Nanobody design against an Amycolatopsis anti-sigma factor antagonist

A phenylalanine in a loop just past a helix stood out at this site on the target, an anti-sigma factor antagonist from Amycolatopsis. Around it lay hydrophobic side chains, bordered by arginines. No binding was measured, and every structure and outcome here came from computational prediction.

Target sequence: MRVGHPAPGTAVVEVSGEVDLATAPRLAEVVEARMRSTVGLVIVDLRKTTFLGVAGLRVLIRSKLLAAGAGKDFYVDPGSAPTVRRLFALFPLDCVRPGAAEGLTEIPLPRPAEQP

Starting nanobody sequence: QVQLVESGGGSVQAGGSLRLSCAASGTTVSDLMFGWFRQAPGKEREGVAALSYEDGHTYYADSVKGRFTVSLDNAKNTVYLQMNSLKPEDTALYYCAALDEYSYDSGTRSIKPYWGQGTQVTVSA

Backbone model:
Amino acid sequence: MRVGHPAPGTAVVEVSGEVDLATAPRLAEVVEARMRSTVGLVIVDLRKTTFLGVAGLRVLIRSKLLAAGAGKDFYVDPGSAPTVRRLFALFPLDCVRPGAAEGLTEIPLPRPAEQP
Amino acid sequence: QVQLVESGGGSVQAGGSLRLSCAASGTTVSDLMFGWFRQAPGKEREGVAALSYEDGHTYYADSVKGRFTVSLDNAKNTVYLQMNSLKPEDTALYYCAALDEYSYDSGTRSIKPYWGQGTQVTVSA
């Protein structure tokens, strides 16, 4: 993970690779440190993320709540990876940037009859 | 194994109410992230509501805000969808789905939710 400050008062947490049960705690730690800083806007950038699991999704949900409590704005850029976009189609968050939701209805979801 | 069983569907006149249930087994319901989905004939499946109890998060589609409420009963290991002020356009097959940290297919590296079988809701004018 990499943290950037592309503008005054803005922190961007750039995530690459997989966010799963093993790596999600590191994402939480990085985002929480930004919530304690003086920035007014925190963005989690998933454009280089290849997989986002439930553990990562929980971090994003909790980060949104933490930002609200700290009086900060919080957004997520989901990028284009199908697995990431499919997770947000299954569990929508209102902090995902609006343009990033484009095409989510086109991603196939498992049919209920195909479950074990 | 996590299993989900929906119940509570049926037929009702417009303006009426129904409560759907999604009973979970094989896990503790408070550990799961739940979604309610619906699919009308000839339409794409859409998310209706979501609940993550431990994270304090709820979501409602704009079309149901103010009319539908999702809740959880830990003692019964069950999630509910209370549907009030029902309209004919709410007619659909309703599904619950759940996710946990293990809801993925390592072969495809993709999320694999637990799905219920669905319950039919029909709202007549």

Numbering ran sequentially along each chain, without an antibody scheme. The phenylalanine was the target's Phe91. Each candidate carried one mutation and was compared with the template, the best design up to that point.

The candidate with isoleucine in place of Asp31, in CDR1, was predicted to perform worse than the template. Asp31 had hydrogen-bonded through its backbone to the target's Arg58. The mutant could not be placed on the target with confidence, so its contacts offered no explanation.

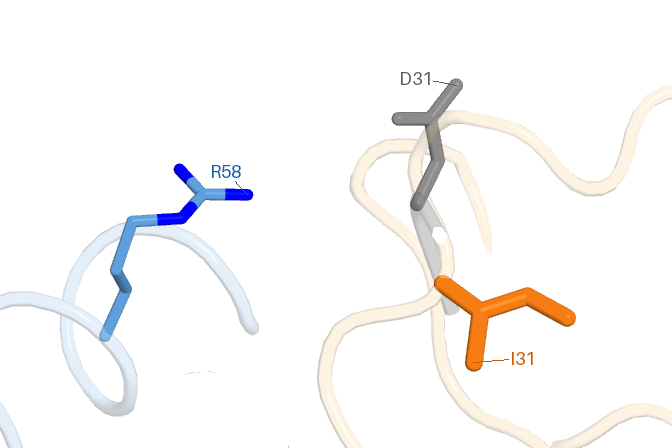
Isoleucine in place of Asp31 near the target's Arg58, with the old side chain gray, the new one orange and target residues blue. Only one of the repeated predictions is pictured each time, with dashes for its possible hydrogen bonds; the text goes by what most predictions agree on, which may be fewer bonds.

With aspartate in place of Leu32, also in CDR1, predicted binding was unaffected. Both residues only grazed the target's Arg58. A negative charge near an arginine can look promising, but no salt bridge formed.

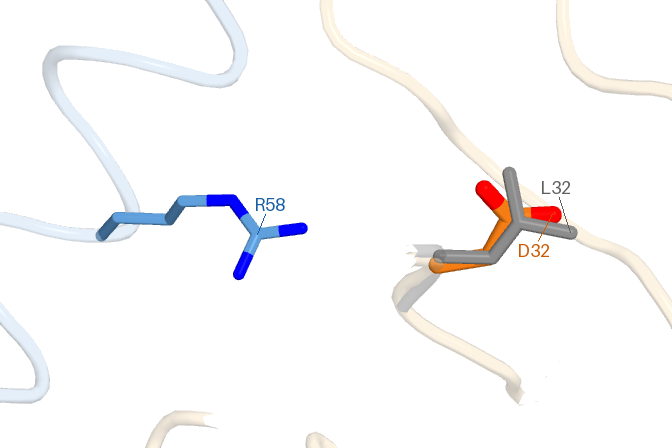
Aspartate in place of Leu32, with the target's Arg58.

Phenylalanine in place of Tyr59, in CDR2, tied with the template on predicted affinity. The ring still rested on the target's Pro92 and now also touched its Asp94. The tyrosine hydroxyl therefore seemed dispensable.

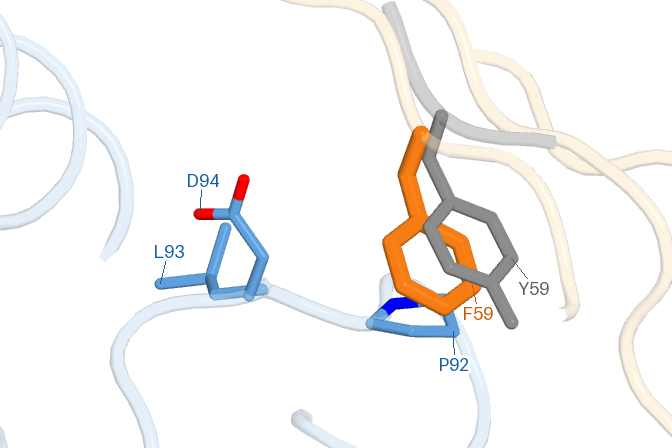
Phenylalanine in place of Tyr59, with the target's Pro92, Leu93 and Asp94.

Next came valine in place of Ile111, in CDR3, and predicted affinity improved. Isoleucine had packed against the target's Phe51 and Leu87, whereas valine kept only Leu87. The lost contact did not explain the gain, though a shorter branched side chain may have fitted more comfortably. This candidate became the template.

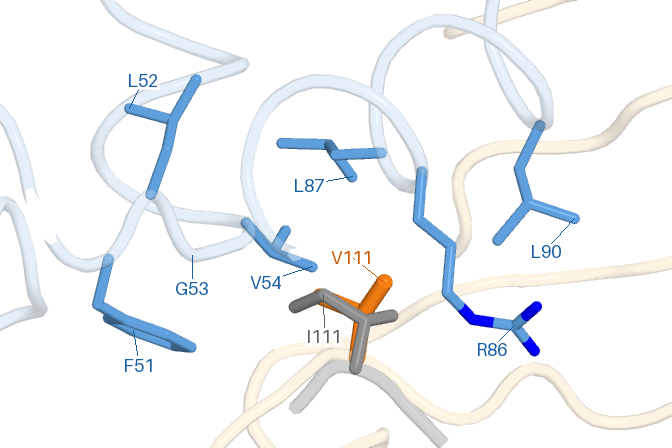
Valine in place of Ile111, with target residues including Phe51, Val54 and Leu87.

The candidate with tyrosine in place of His57, in CDR2, performed better than the template in the prediction. Histidine had lain against the target's Ile61, Phe91 and Leu93. Tyrosine kept those contacts, reached the target's Lys64 and hydrogen-bonded to the backbone of its Pro92. The larger ring probably covered this hydrophobic patch more fully, with its hydroxyl suited to the polar rim. The mutation was carried forward.

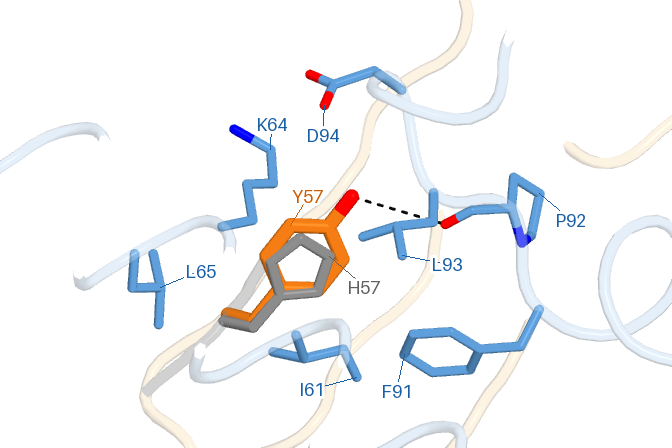
Tyrosine in place of His57, with target residues including Ile61, Lys64, Phe91, Pro92 and Leu93.

With valine in place of Ser110, in CDR3, modelled binding was essentially unchanged. Serine had touched the target's Thr83, while valine leaned on its Arg86, and the binder's Arg109 picked up the target's Phe51. These rearranged contacts brought no net benefit, and serine stayed.

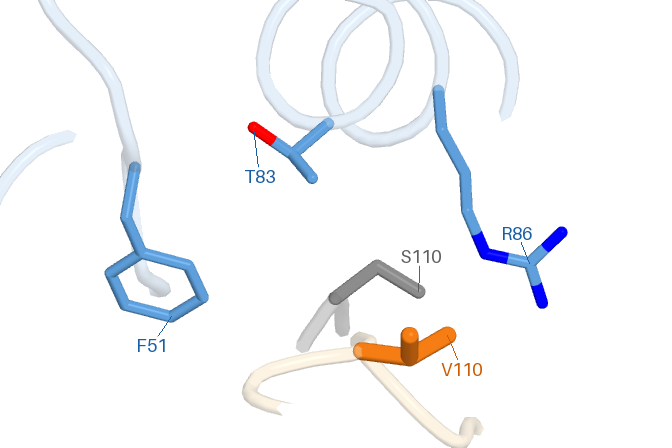
Valine in place of Ser110, with the target's Phe51, Thr83 and Arg86.

Serine in place of Glu101, in CDR3, matched the template on predicted affinity. Glutamate had formed a salt bridge with the target's Arg58 in the starting model, but in this template it merely brushed the target's Val54. Serine made similarly faint contact with the target's Leu21 and Val54, so there was apparently little to lose.

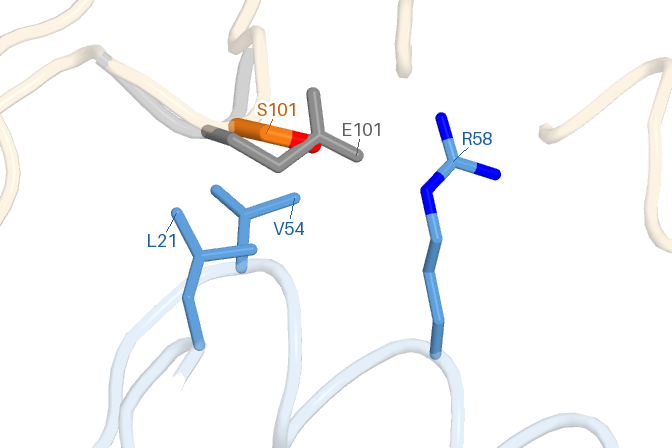
Serine in place of Glu101, with the target's Leu21, Val54 and Arg58.

Aspartate in place of Tyr57 followed, and predicted affinity worsened sharply. Aspartate kept the target's Ile61 and formed a salt bridge with its Lys64, but lost Phe91, Leu93 and the hydrogen bond to Pro92. The binder's Tyr59 also lost touch with the target's Asp94. An ion pair at the rim seemed a poor substitute for a ring covering the hydrophobic patch.

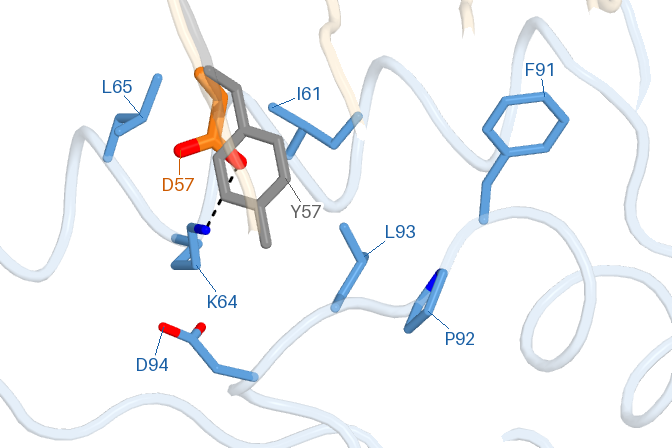
Aspartate in place of Tyr57, with target residues including Ile61, Lys64, Phe91 and Leu93.

The candidate with glycine in place of Asp100, in CDR3, was computed to perform worse than the template. Both residues scarcely touched the target's Val54, so contacts did not account for the loss. Glycine allows more backbone freedom and may have loosened the loop.

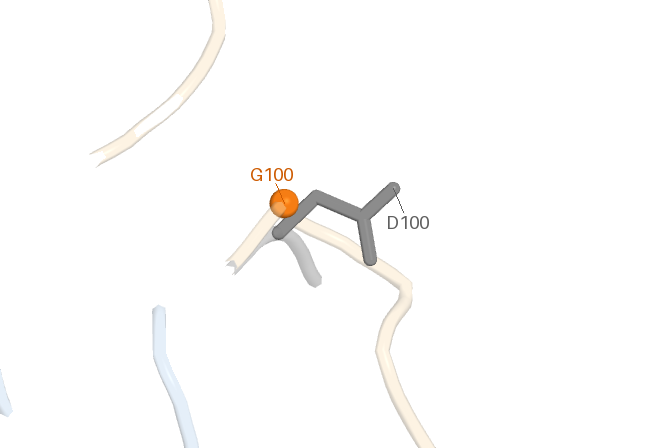
Glycine in place of Asp100, with the old binder laid onto the new pose and no target residue close enough to draw.

With alanine in place of Glu54, in CDR2, predicted binding held steady. Glutamate's salt bridge with the target's Arg58 gave way to a glancing contact, and the binder's Asp55 stopped packing against the target's Arg62. The bridge may have been worth little because the neighbouring Asp55 also paired with Arg58. The template kept glutamate.

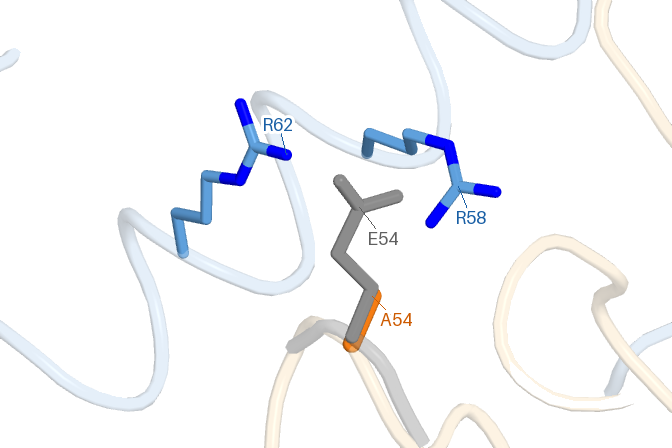
Alanine in place of Glu54, with the target's Arg58 and Arg62.

Arginine in place of Asp31 drew level with the template on predicted affinity. The backbone hydrogen bond to the target's Arg58 survived the charge reversal. The earlier loss with isoleucine was thus unlikely to reflect a need for negative charge; its hydrophobic, branched side chain may instead have suited this loop poorly.

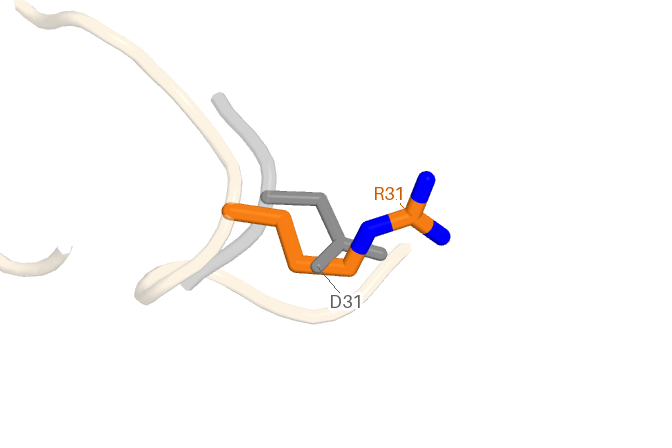
Arginine in place of Asp31, with no target residue close enough to draw.

Proline in place of Met33, in CDR1, came next, and predicted affinity improved. Methionine had packed against the target's Leu57, Arg58 and Phe91, and proline exchanged Leu57 for Val54. Elsewhere, the binder's Tyr57, Leu99 and Tyr102 gained contact with the target's Leu65, Phe91 and Leu21, respectively. The compact, rigid ring may have let the surrounding loops settle closer. This candidate became the template.

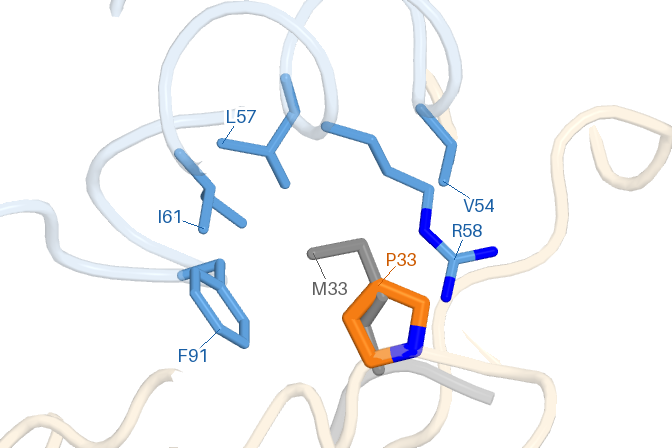
Proline in place of Met33, with the target's Val54, Leu57, Arg58, Ile61 and Phe91.

The candidate with aspartate in place of Glu101 was predicted to perform on par with the template. By now glutamate packed against the target's Leu21 and Val54 and hydrogen-bonded to the backbone of its Val54 and Ala55. Aspartate reproduced all of this, suggesting that either acid could reach. Glutamate was retained.

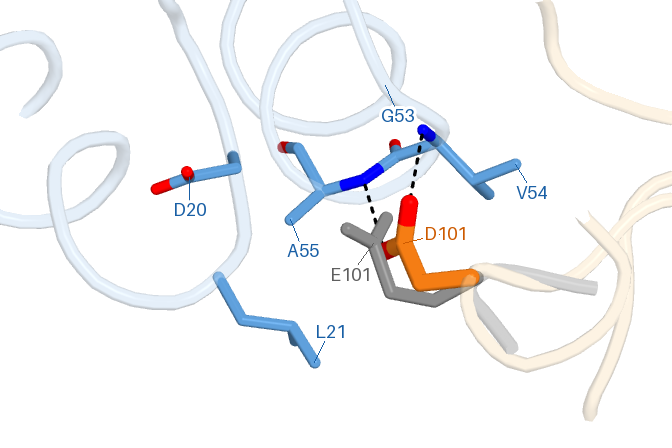
Aspartate in place of Glu101, with target residues including Leu21, Val54 and Ala55.

With glutamate in place of Leu51, in CDR2, computed binding was about the same. Each side chain only skimmed the target's Phe91, which probably explained why a charge was tolerated. The binder's Tyr57 lost contact with the target's Leu65 at no evident cost.

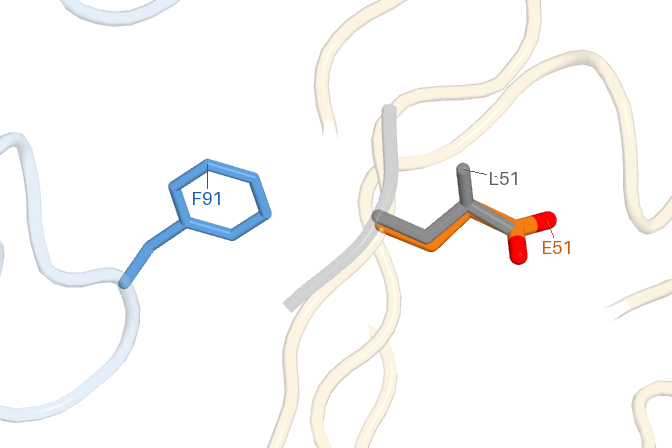
Glutamate in place of Leu51, with the target's Phe91.

Tyrosine in place of Pro113, in CDR3, lost heavily to the template on predicted affinity. Proline had sat against the target's Leu90. The mutant yielded no reliable pose, leaving the cause uncertain. A bulky ring may not have fitted, or the loop may have needed proline's backbone constraint.

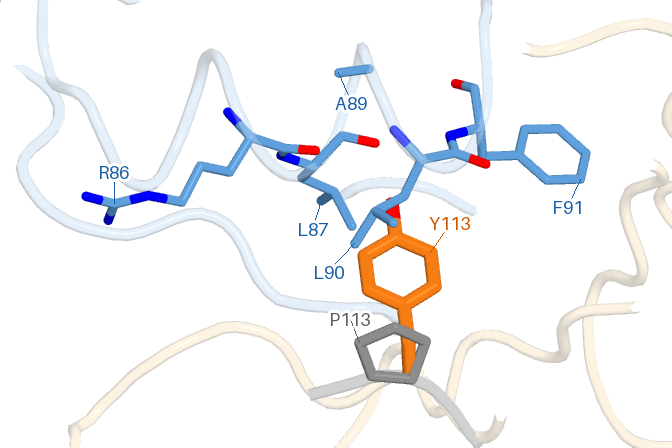
Tyrosine in place of Pro113, with the variant laid onto the earlier design's pose beside target residues including Leu87, Leu90 and Phe91.

Leucine in place of Tyr57 followed, and predicted affinity worsened greatly. Leucine kept the target's Ile61 and Phe91 and reached its Leu57, but gave up Lys64, Leu65 and Leu93. The pose shifted, and the binder's Asp55 lost its salt bridges with the target's Arg58 and Arg62. New contacts from the binder's Leu99 and Val111 did not compensate. Since aspartate had also fared badly and histidine had been intermediate, this position seemed to need a broad aromatic ring rather than hydrophobicity alone.

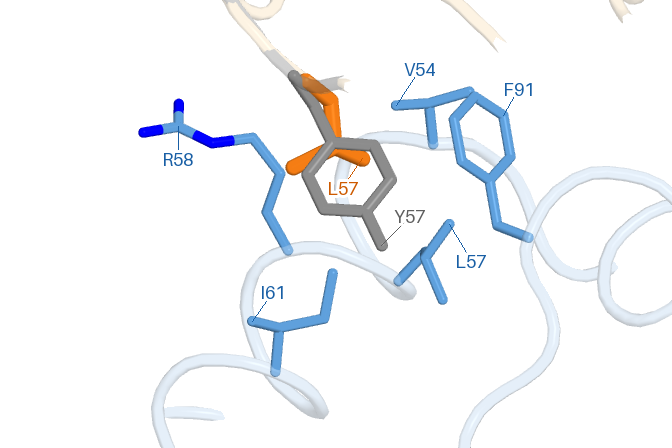
Leucine in place of Tyr57, with the old binder laid onto the new pose beside target residues including Leu57, Ile61 and Phe91.

The best design overall combined valine in place of Ile111, tyrosine in place of His57 and proline in place of Met33. It was predicted to bind far better than the starting nanobody, with moderate confidence in the modelled interface.

Final nanobody sequence: QVQLVESGGGSVQAGGSLRLSCAASGTTVSDLPFGWFRQAPGKEREGVAALSYEDGYTYYADSVKGRFTVSLDNAKNTVYLQMNSLKPEDTALYYCAALDEYSYDSGTRSVKPYWGQGTQVTVSA

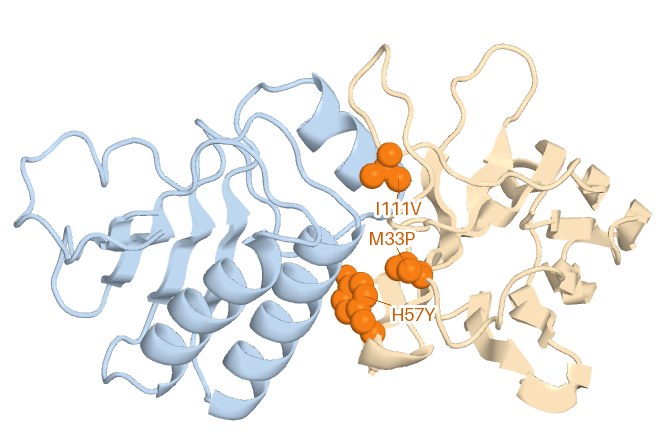
The final complex, with the target pale blue, the binder pale orange and side chains that differ from the start as orange spheres.

The predictions favored a binder that covered the target's hydrophobic surface with closely fitting side chains. They preferred tyrosine at binder position 57, across the target's Ile61, Phe91 and Leu93, and compact residues at the other key positions: proline at 33 against the target's Val54 and Phe91, valine at 111 against its Leu87, and proline at 113 against its Leu90. The binder's Phe37, Leu99 and Trp115 also packed on Leu90, and its Asp55 paired with the target's Arg58 and Arg62, though none of these binder residues was varied.

Binder positions 32, 51, 54, 59, 101 and 110 tolerated the mutations tried without gaining from them. The predictions argued against isoleucine at 31, glycine at 100 and, most strongly, tyrosine at 113 or trading the aromatic ring at 57 for a small acid or an aliphatic side chain.